# Nanobody substitutions against Carrier domain-containing protein

Target, Carrier domain-containing protein: MEDNEFSTPTERRLAEIWAEVLRLDTVKRDQDFFEIGGDSLLATTVVLEACRVWDVKFTVRVLLAAPVLAELAERVDELVARAGQRPQREAM

Starting nanobody binder (VHH, numbered sequentially along the chain): QLQLVESGGGLVQAGGSLRLSCTASGSTYSMGWFRQGPGKEREFVAYISSNGDRTYYADSVKGRFTISRDNAKNTLYLQMNSLKSEDTAVYYCAAPDSSTSLDDVWGKGTRVTVSS

Co-folded model of the target and the binder:
């Protein structure tokens, strides 16, 4: 089984967040948050931490709509890419 | 642009029921209810998938609230039973405006006040 091989750095970091929040030793890229012990309170915790780690903003709805680790990581990568294209105080 | 309008809020005694509606200006995808109580952060209440086959609830409302949708009417519902004073909040519906959008469109909110 090669389910634990992460495709991106975001998947790896997100798996660490899920593992900490869910109190698991490991999390695989194809696992569904709710099938491995997640609930709505823990989902909120994950979303708050992801928003802090990647400096992005999204609600728990995004996790609920994309509950597989790799899927959520893709969403986070999209948010990060969008934020990097916004003007900053030093951009122009 | 997608617009969401909540309705159905009001004053109700503890133990009572209310049904909230959220009418979307067009088709949407997954949807959710959120709420913000006095002096509190906005919190998740309930979620429903695009076709309605998956639902999730905050622990604080599980067994008392039911989310549903009527896609023919572009309308989201929240049936709230056994209301408690802790349910007093402005209730918001949220939805993305495309299947891949990461930003939610929000309604203006509808106020629910639960008196003891």
């Amino acid at each position: 089984m090669e389910d634990n091989e992460f495709s991106t750095p975001t998947e790896r970091r997100l798996a660490e967040i899920w593992a900490e929040v869910l109190r698991l030793d490991t999390v695989k890229r194809d696992q569904d948050f709710f099938e491995i012990g997640g609930d709505s309170l823990l989902a909120t915790t994950v979303v708050l931490e992801a928003c802090r780690v990647w400096d992005v903003k999204f609600t728990v709805r995004v996790l609920l709509a994309a509950p597989v680790l790799a899927e959520l990581a893709e969403r986070v990568d999209e948010l990060v890419a969008r934020a990097g294209q916004r003007p900053q105080r030093e951009a122009m | 642009q997608l617009q969401l309008v909540e309705s159905g809020g009001g004053l109700v005694q503890a133990g009572g029921s209310l049904r909230l509606s959220c009418t979307a200006s067009g088709s949407t995808y997954s949807m959710g209810w959120f709420r913000q109580g006095p002096g509190k952060e906005r919190e998740f209440v309930a979620y429903i998938s695009s076709n309605g086959d998956r639902t999730y609830y905050a622990d604080s409302v599980k067994g008392r609230f039911t989310i549903s949708r009527d896609n023919a009417k572009n309308t989201l519902y929240l049936q709230m039973n056994s209301l408690k004073s802790e349910d007093t909040a402005v209730y918001y519906c949220a939805a993305p405006d495309s299947s891949t959008s990461l930003d939610d469109v929000w309604g203006k909110g509808t106020r629910v006040t639960v008196s003891s």

All structures and binding effects here are model predictions, and experiments might show something different.

Candidate 1. Changing binder Ser30 to Thr, Pro96 to Tyr, Leu102 to Phe and Asp104 to Glu reduced predicted binding relative to the starting design, the initial reference. There, Ser30, Pro96 and Asp104 all contacted target Arg61, while Leu102 lay against the target helix carrying Arg75, Glu78 and Leu79. The candidate could not be placed reliably. Every replacement was larger, so crowding was a possible cause.

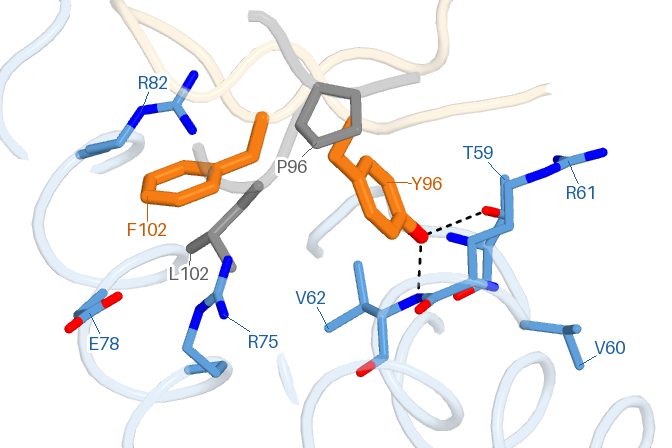
Leu102 to Phe and Pro96 to Tyr near target Arg61, Arg75 and Glu78, with old side chains gray, new ones orange and target residues blue. Here and below, any dashes link polar atoms that lie close in one sampled model; the discussion ignores those that don't recur across predictions.

Candidate 2. With binder Ser30 to Glu, Thr100 to Asn, Leu102 to Glu and Asp104 to Tyr, the design scored below the reference. Its binding geometry was uncertain. Tyrosine could not reproduce the salt bridge from Asp104 to target Arg61, and Glu102 may have been repelled by target Glu78, but neither effect was isolated.

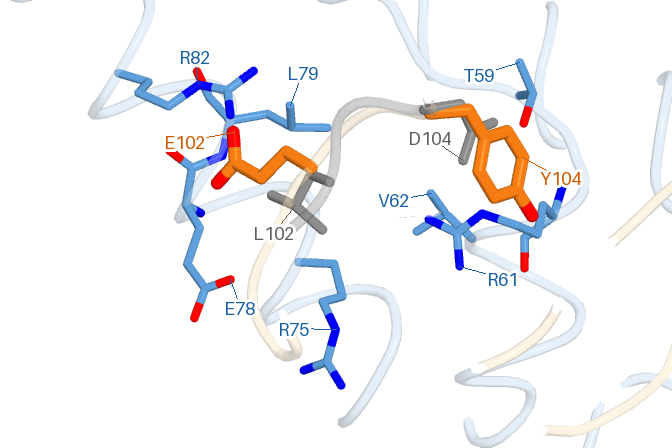
Leu102 to Glu and Asp104 to Tyr, overlaid on the reference pose near target Thr59, Arg61 and Glu78.

Candidate 3. Binder Ser30 to Asp was expected to enhance affinity greatly. Serine had made a hydrogen bond to target Arg61, whereas aspartate packed against it and formed a salt bridge. The positive guanidinium group of arginine can engage several partners, so a carboxylate here probably complemented the one on binder Asp104. This candidate became the reference.

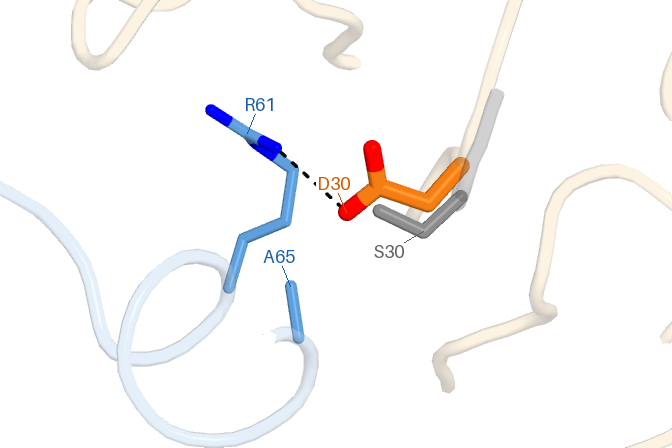
Ser30 to Asp beside target Arg61 and Ala65.

Candidate 4. The modelled interface deteriorated with binder Tyr56 to Leu. Tyrosine had rested against target Phe34 and Leu64, and leucine kept those contacts while also reaching target Ser40. The contacts therefore did not explain the decline.

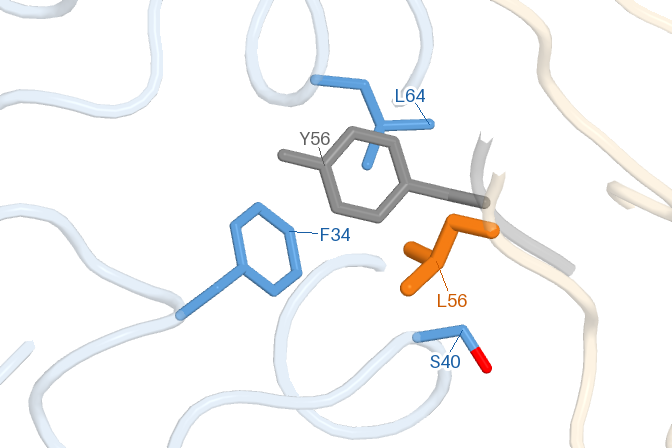
Tyr56 to Leu with target Phe34, Ser40 and Leu64.

Candidate 5. Combining Asp30 to Asn, Ser101 to Val, Asp103 to Gln and Asp104 to Gly made the nanobody much less likely to bind, by the model. In the reference, Asp30 and Asp104 formed salt bridges with target Arg61, and Asp103 with target Arg82. No dependable complex emerged for the candidate, plausibly because all these negative charges were gone.

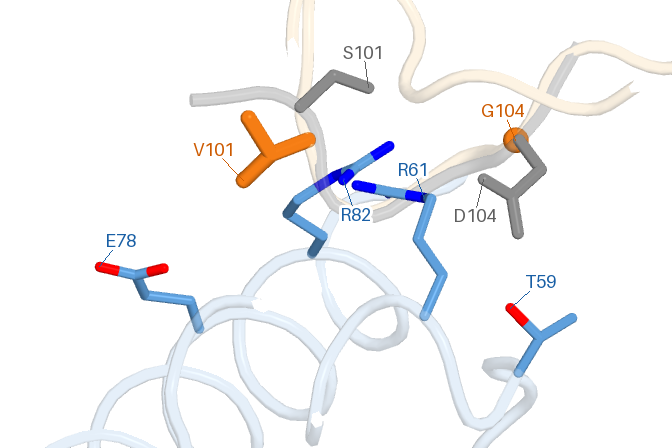
Ser101 to Val and Asp104 to Gly, superimposed on the reference pose near target Thr59 and Arg61.

Candidate 6. On its own, binder Asp30 to Asn sharply reduced predicted binding. Asparagine is close to aspartate in size and can form hydrogen bonds, but cannot make the salt bridge to target Arg61. The model no longer settled on a pose, suggesting that charge mattered more than shape here.

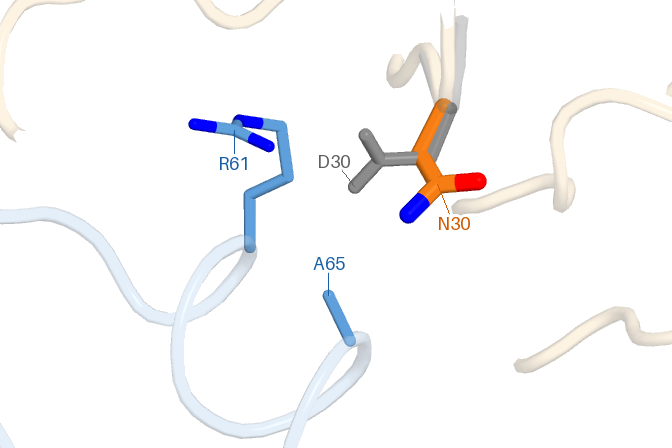
Asp30 to Asn, overlaid on the reference pose beside target Arg61 and Ala65.

Candidate 7. A binder carrying Ser50 to Tyr, Pro96 to Leu, Ser101 to Val and Asp104 to Gly scored far below the reference. Ser50 had made no consistent contact, but the others had engaged target Arg61: Pro96 by packing, Ser101 by a backbone hydrogen bond and Asp104 by a salt bridge. Disturbing this arrangement may explain why the candidate had no reliable placement.

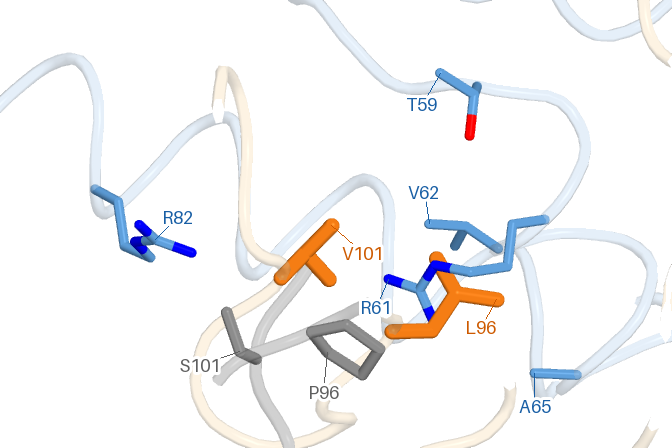
Ser101 to Val and Pro96 to Leu, set on the reference pose near target Thr59, Arg61 and Val62.

Candidate 8. Binder Asp30 to Asn, Thr55 to Gln, Leu102 to Pro and Asp103 to Gln were together expected to reduce affinity greatly. Acidic partners of target Arg61 and Arg82 were removed, and the pose became uncertain. Proline may also have distorted the binder loop, although Asp30 to Asn alone had been enough for a large decline.

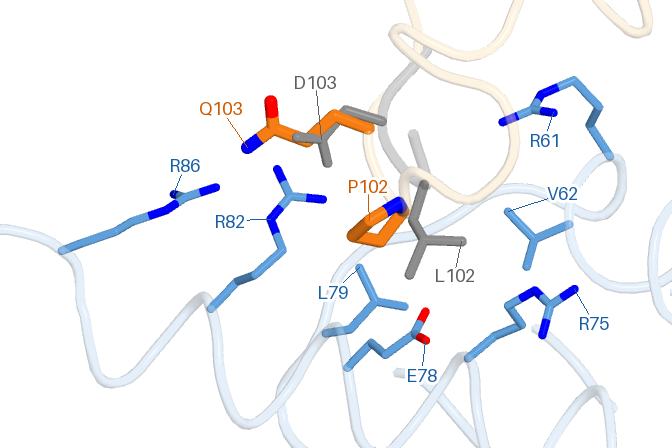
Leu102 to Pro and Asp103 to Gln, overlaid on the reference pose near target Glu78, Leu79 and Arg82.

Candidate 9. Predicted binding was essentially unchanged by binder Tyr56 to Val, and the reference kept tyrosine. Valine still touched target Leu64 but no longer reached target Phe34, so that aromatic contact appeared dispensable. Why valine was tolerated when leucine was not remained unclear.

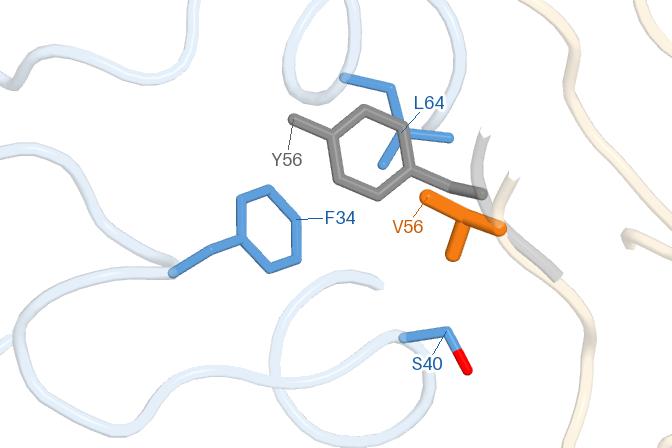
Tyr56 to Val with target Phe34, Ser40 and Leu64.

Candidate 10. After binder Asp30 to Asn, Asn51 to Ser, Pro96 to Leu and Asp103 to Leu, the modelled interface deteriorated severely. Asn51 had lacked a stable contact, whereas Asp30 and Pro96 had met target Arg61 and Asp103 had paired with target Arg82. No clear binding mode remained. Because Asp30 to Asn was again present, little could be inferred about the other substitutions.

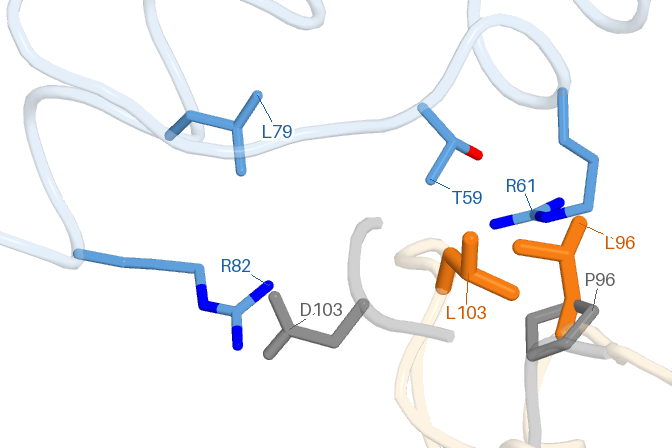
Asp103 to Leu and Pro96 to Leu, superimposed on the reference pose near target Arg61 and Arg82.

Candidate 11. The single substitution Asp104 to Gln left the nanobody far less likely to bind, by the model. Aspartate had hydrogen-bonded to target Thr59 as well as packing against and forming a salt bridge with target Arg61. Glutamine, polar but longer and neutral, gave no trustworthy pose. The site appeared to favor a short, charged side chain.

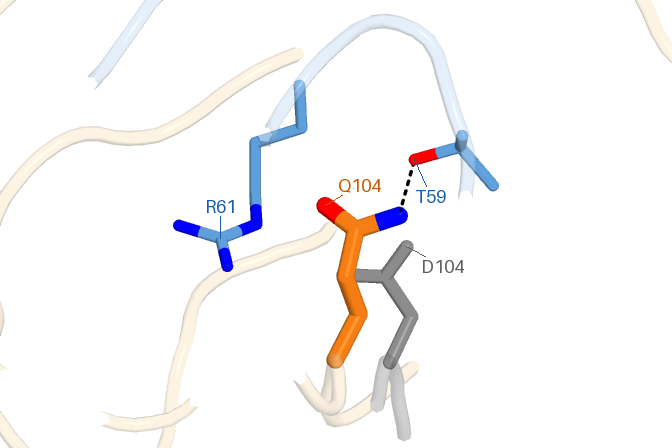
Asp104 to Gln beside target Thr59 and Arg61.

Candidate 12. Binder Arg54 to Tyr, Tyr56 to Met, Pro96 to Tyr and Leu102 to Ala greatly reduced predicted binding. Arg54 had hydrogen-bonded to the backbone of target Leu64, and the others had supplied packing across the site. Alanine probably covered less of target Arg75, Glu78 and Leu79 than leucine had, but the new geometry was uncertain and no single cause could be assigned.

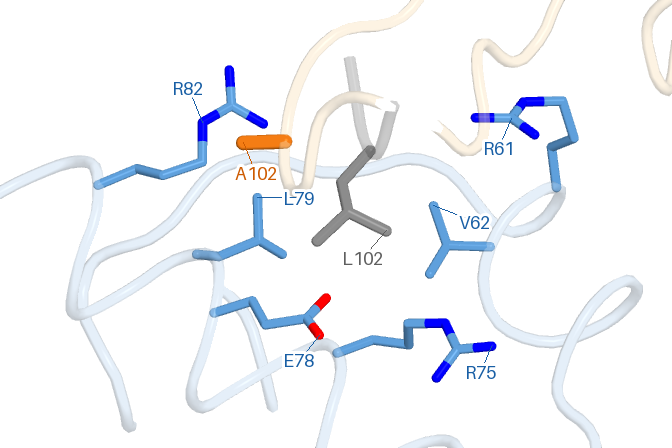
Leu102 to Ala, set on the reference pose near target Arg75, Glu78 and Leu79.

Candidate 13. With binder Leu102 to Ile, the design scored about level with the reference, which was retained. Isoleucine preserved the packing against target Arg75, Glu78 and Leu79 and also reached target Val62 and Arg82. Either aliphatic side chain seemed to suit this patch, where even the charged residues offer nonpolar stems, and the extra contacts brought no evident benefit.

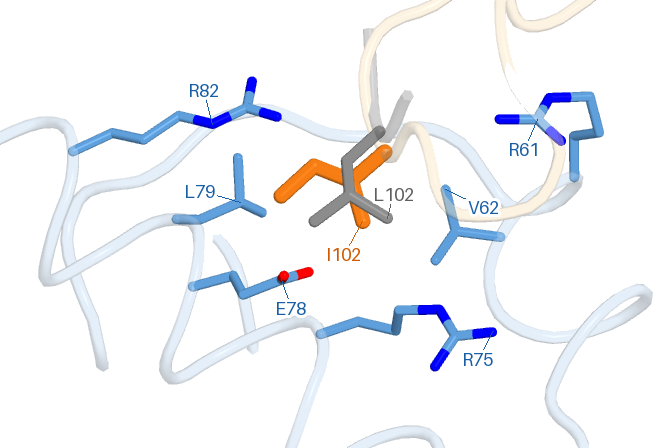
Leu102 to Ile among target Val62, Arg75, Glu78, Leu79 and Arg82.

Candidate 14. Introducing binder Asp30 to Trp, Tyr47 to Glu, Asp103 to His and Asp104 to Trp was expected to reduce affinity steeply. Rings replaced the aspartates that had paired with target Arg61 and Arg82, and a charge replaced the tyrosine lying against target Arg61 and Leu64. The model could not position the candidate with confidence, perhaps because of both lost salt bridges and added bulk.

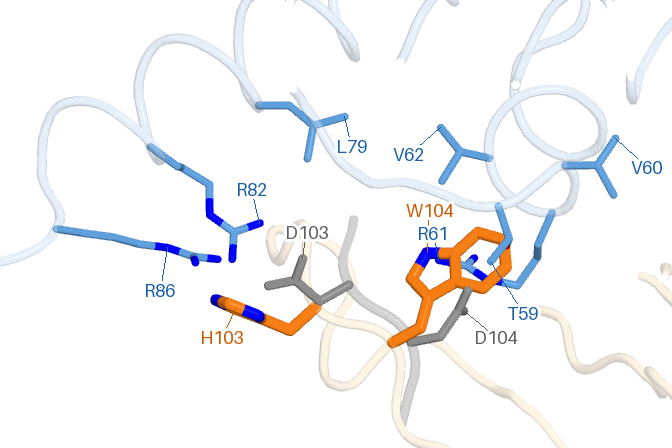
Asp104 to Trp and Asp103 to His, overlaid on the reference pose near target Thr59, Arg61 and Arg82.

Candidate 15. When binder Tyr47 was changed to Leu, the modelled interface deteriorated sharply. Tyrosine had packed against target Arg61 and Leu64, while leucine yielded no well-defined complex. Hydrophobicity alone was apparently insufficient, possibly because a broad, flat ring can span an arginine and a leucine better than a branched side chain can.

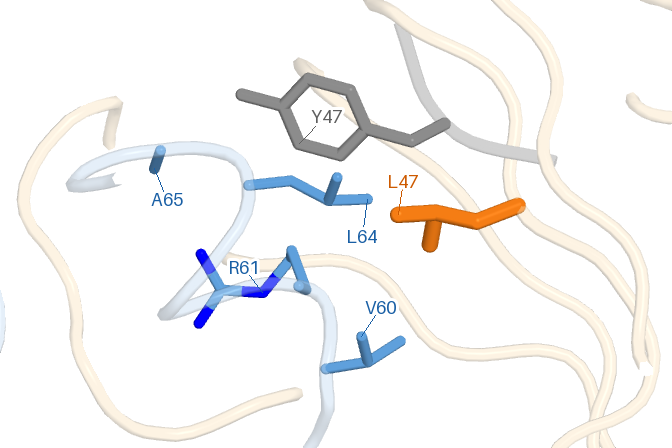
Tyr47 to Leu with target Val60, Arg61, Leu64 and Ala65.

Candidate 16. Binder Pro96 to Leu, Ser101 to Val, Leu102 to Pro and Asp103 to Leu together scored far below the reference. The original residues, all in the CDR3 loop, had reached from target Arg61 to the helix bearing target Arg82. Removing one proline and adding another may have reshaped the loop, in addition to the loss of the Asp103 charge. The new contacts could not be established.

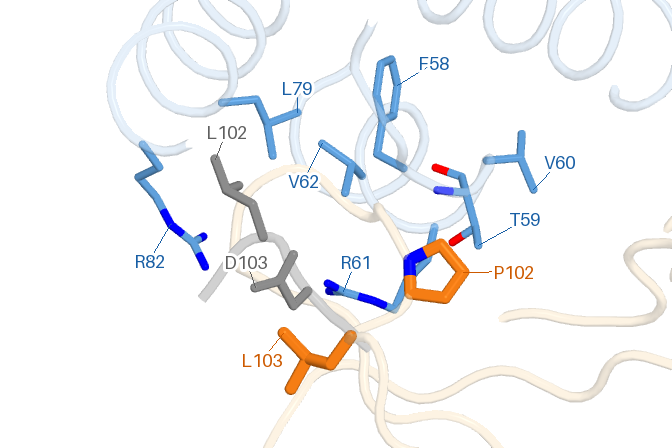
Leu102 to Pro and Asp103 to Leu, superimposed on the reference pose near target Arg61, Leu79 and Arg82.

Candidate 17. Predicted binding was reduced by binder Asp103 to Arg. The salt bridge to target Arg82 disappeared, and the new arginine only grazed target Arg61. Elsewhere, binder Phe34 lost its contact with target Val60. A positive side chain was probably a poor match for this arginine-rich surface.

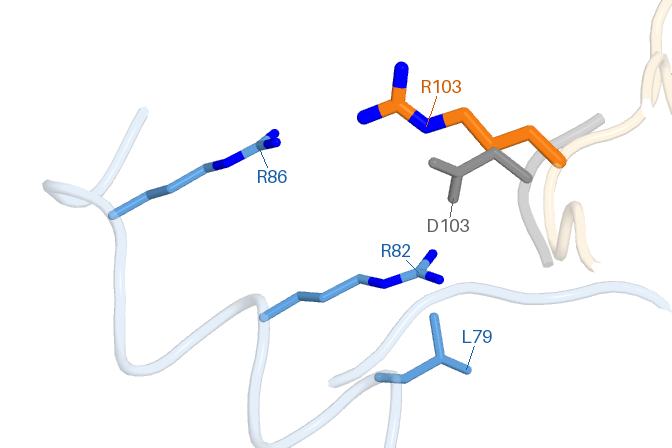
Asp103 to Arg near target Leu79, Arg82 and Arg86.

Candidate 18. Combining Ser50 to Ala, Asn51 to Asp, Thr100 to Ala and Ser101 to Gly made the nanobody more likely to bind, by the model. Positions 50 and 51 still made no consistent contact, Ala100 brushed target Arg75 and Glu78, and Gly101 kept the backbone hydrogen bond to target Arg61. Binder Tyr47 gained packing against target Ala65, as did binder Leu102 against target Arg82. Smaller side chains may have let the loop settle, but no substitution could be credited individually. All four entered the reference.

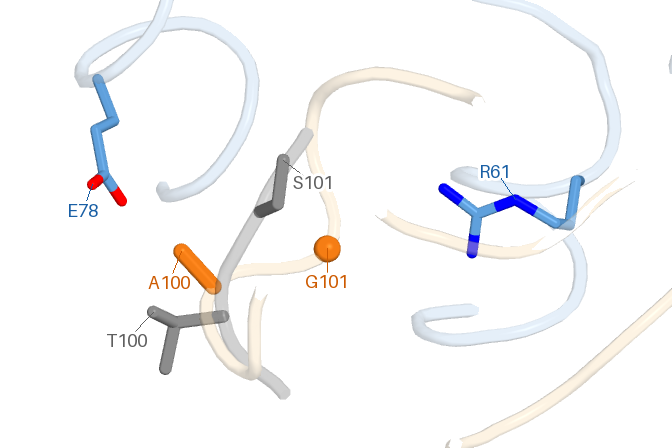
Ser101 to Gly and Thr100 to Ala near target Arg61 and Glu78.

Candidate 19. Binder Asp104 to Leu greatly reduced predicted binding. Leucine branches like aspartate but can supply neither the hydrogen bond to target Thr59 nor the salt bridge to target Arg61. As with glutamine, the pose was unresolved, again pointing to the carboxylate.

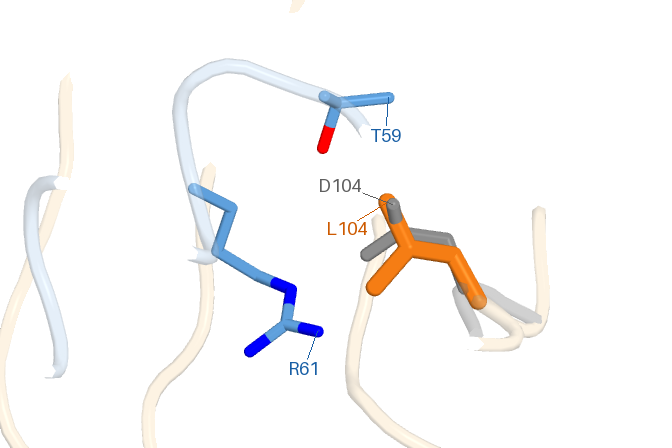
Asp104 to Leu, overlaid on the reference pose beside target Thr59 and Arg61.

The best design overall was candidate 18, carrying Ser30 to Asp, Ser50 to Ala, Asn51 to Asp, Thr100 to Ala and Ser101 to Gly. It scored far above the starting design, and its interface was modelled with confidence.

Final sequence: QLQLVESGGGLVQAGGSLRLSCTASGSTYDMGWFRQGPGKEREFVAYISADGDRTYYADSVKGRFTISRDNAKNTLYLQMNSLKSEDTAVYYCAAPDSSAGLDDVWGKGTRVTVSS

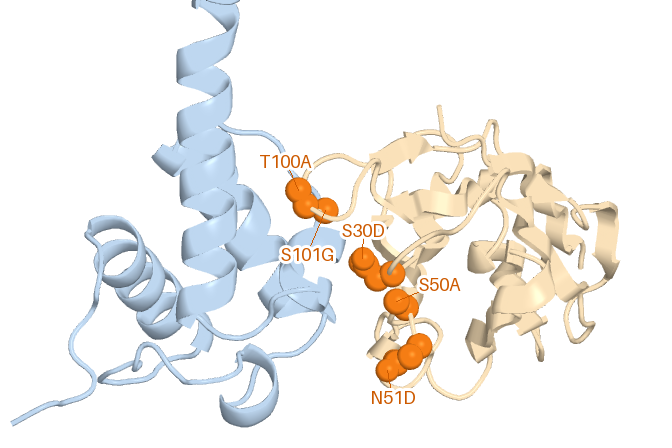
The final complex, with the target pale blue, the binder pale orange and side chains that differ from the start as orange spheres.

The predictions favored a binder built around target Arg61, with aspartates at binder positions 30 and 104 for salt bridges and the ring of Tyr47 for packing. Binder Pro96 and the Gly101 backbone also met that arginine, though neither position was varied alone. Along the target helix from Arg75 to Arg82, the model favored binder Asp103 and accepted either leucine or isoleucine at 102. Beside target Leu64, binder position 56 tolerated tyrosine or valine. Binder Phe34, Phe44 and Trp106 supplied aromatic packing around target Thr59, Val60 and Leu64, but were never substituted.

The predictions argued against asparagine at binder position 30, neutral replacements at 104, arginine at 103, and leucine at 47 or 56. Combinations that enlarged Pro96 or put proline at 102 also fared poorly, while the one combination that helped shrank residues 100 and 101 and left every salt bridge intact.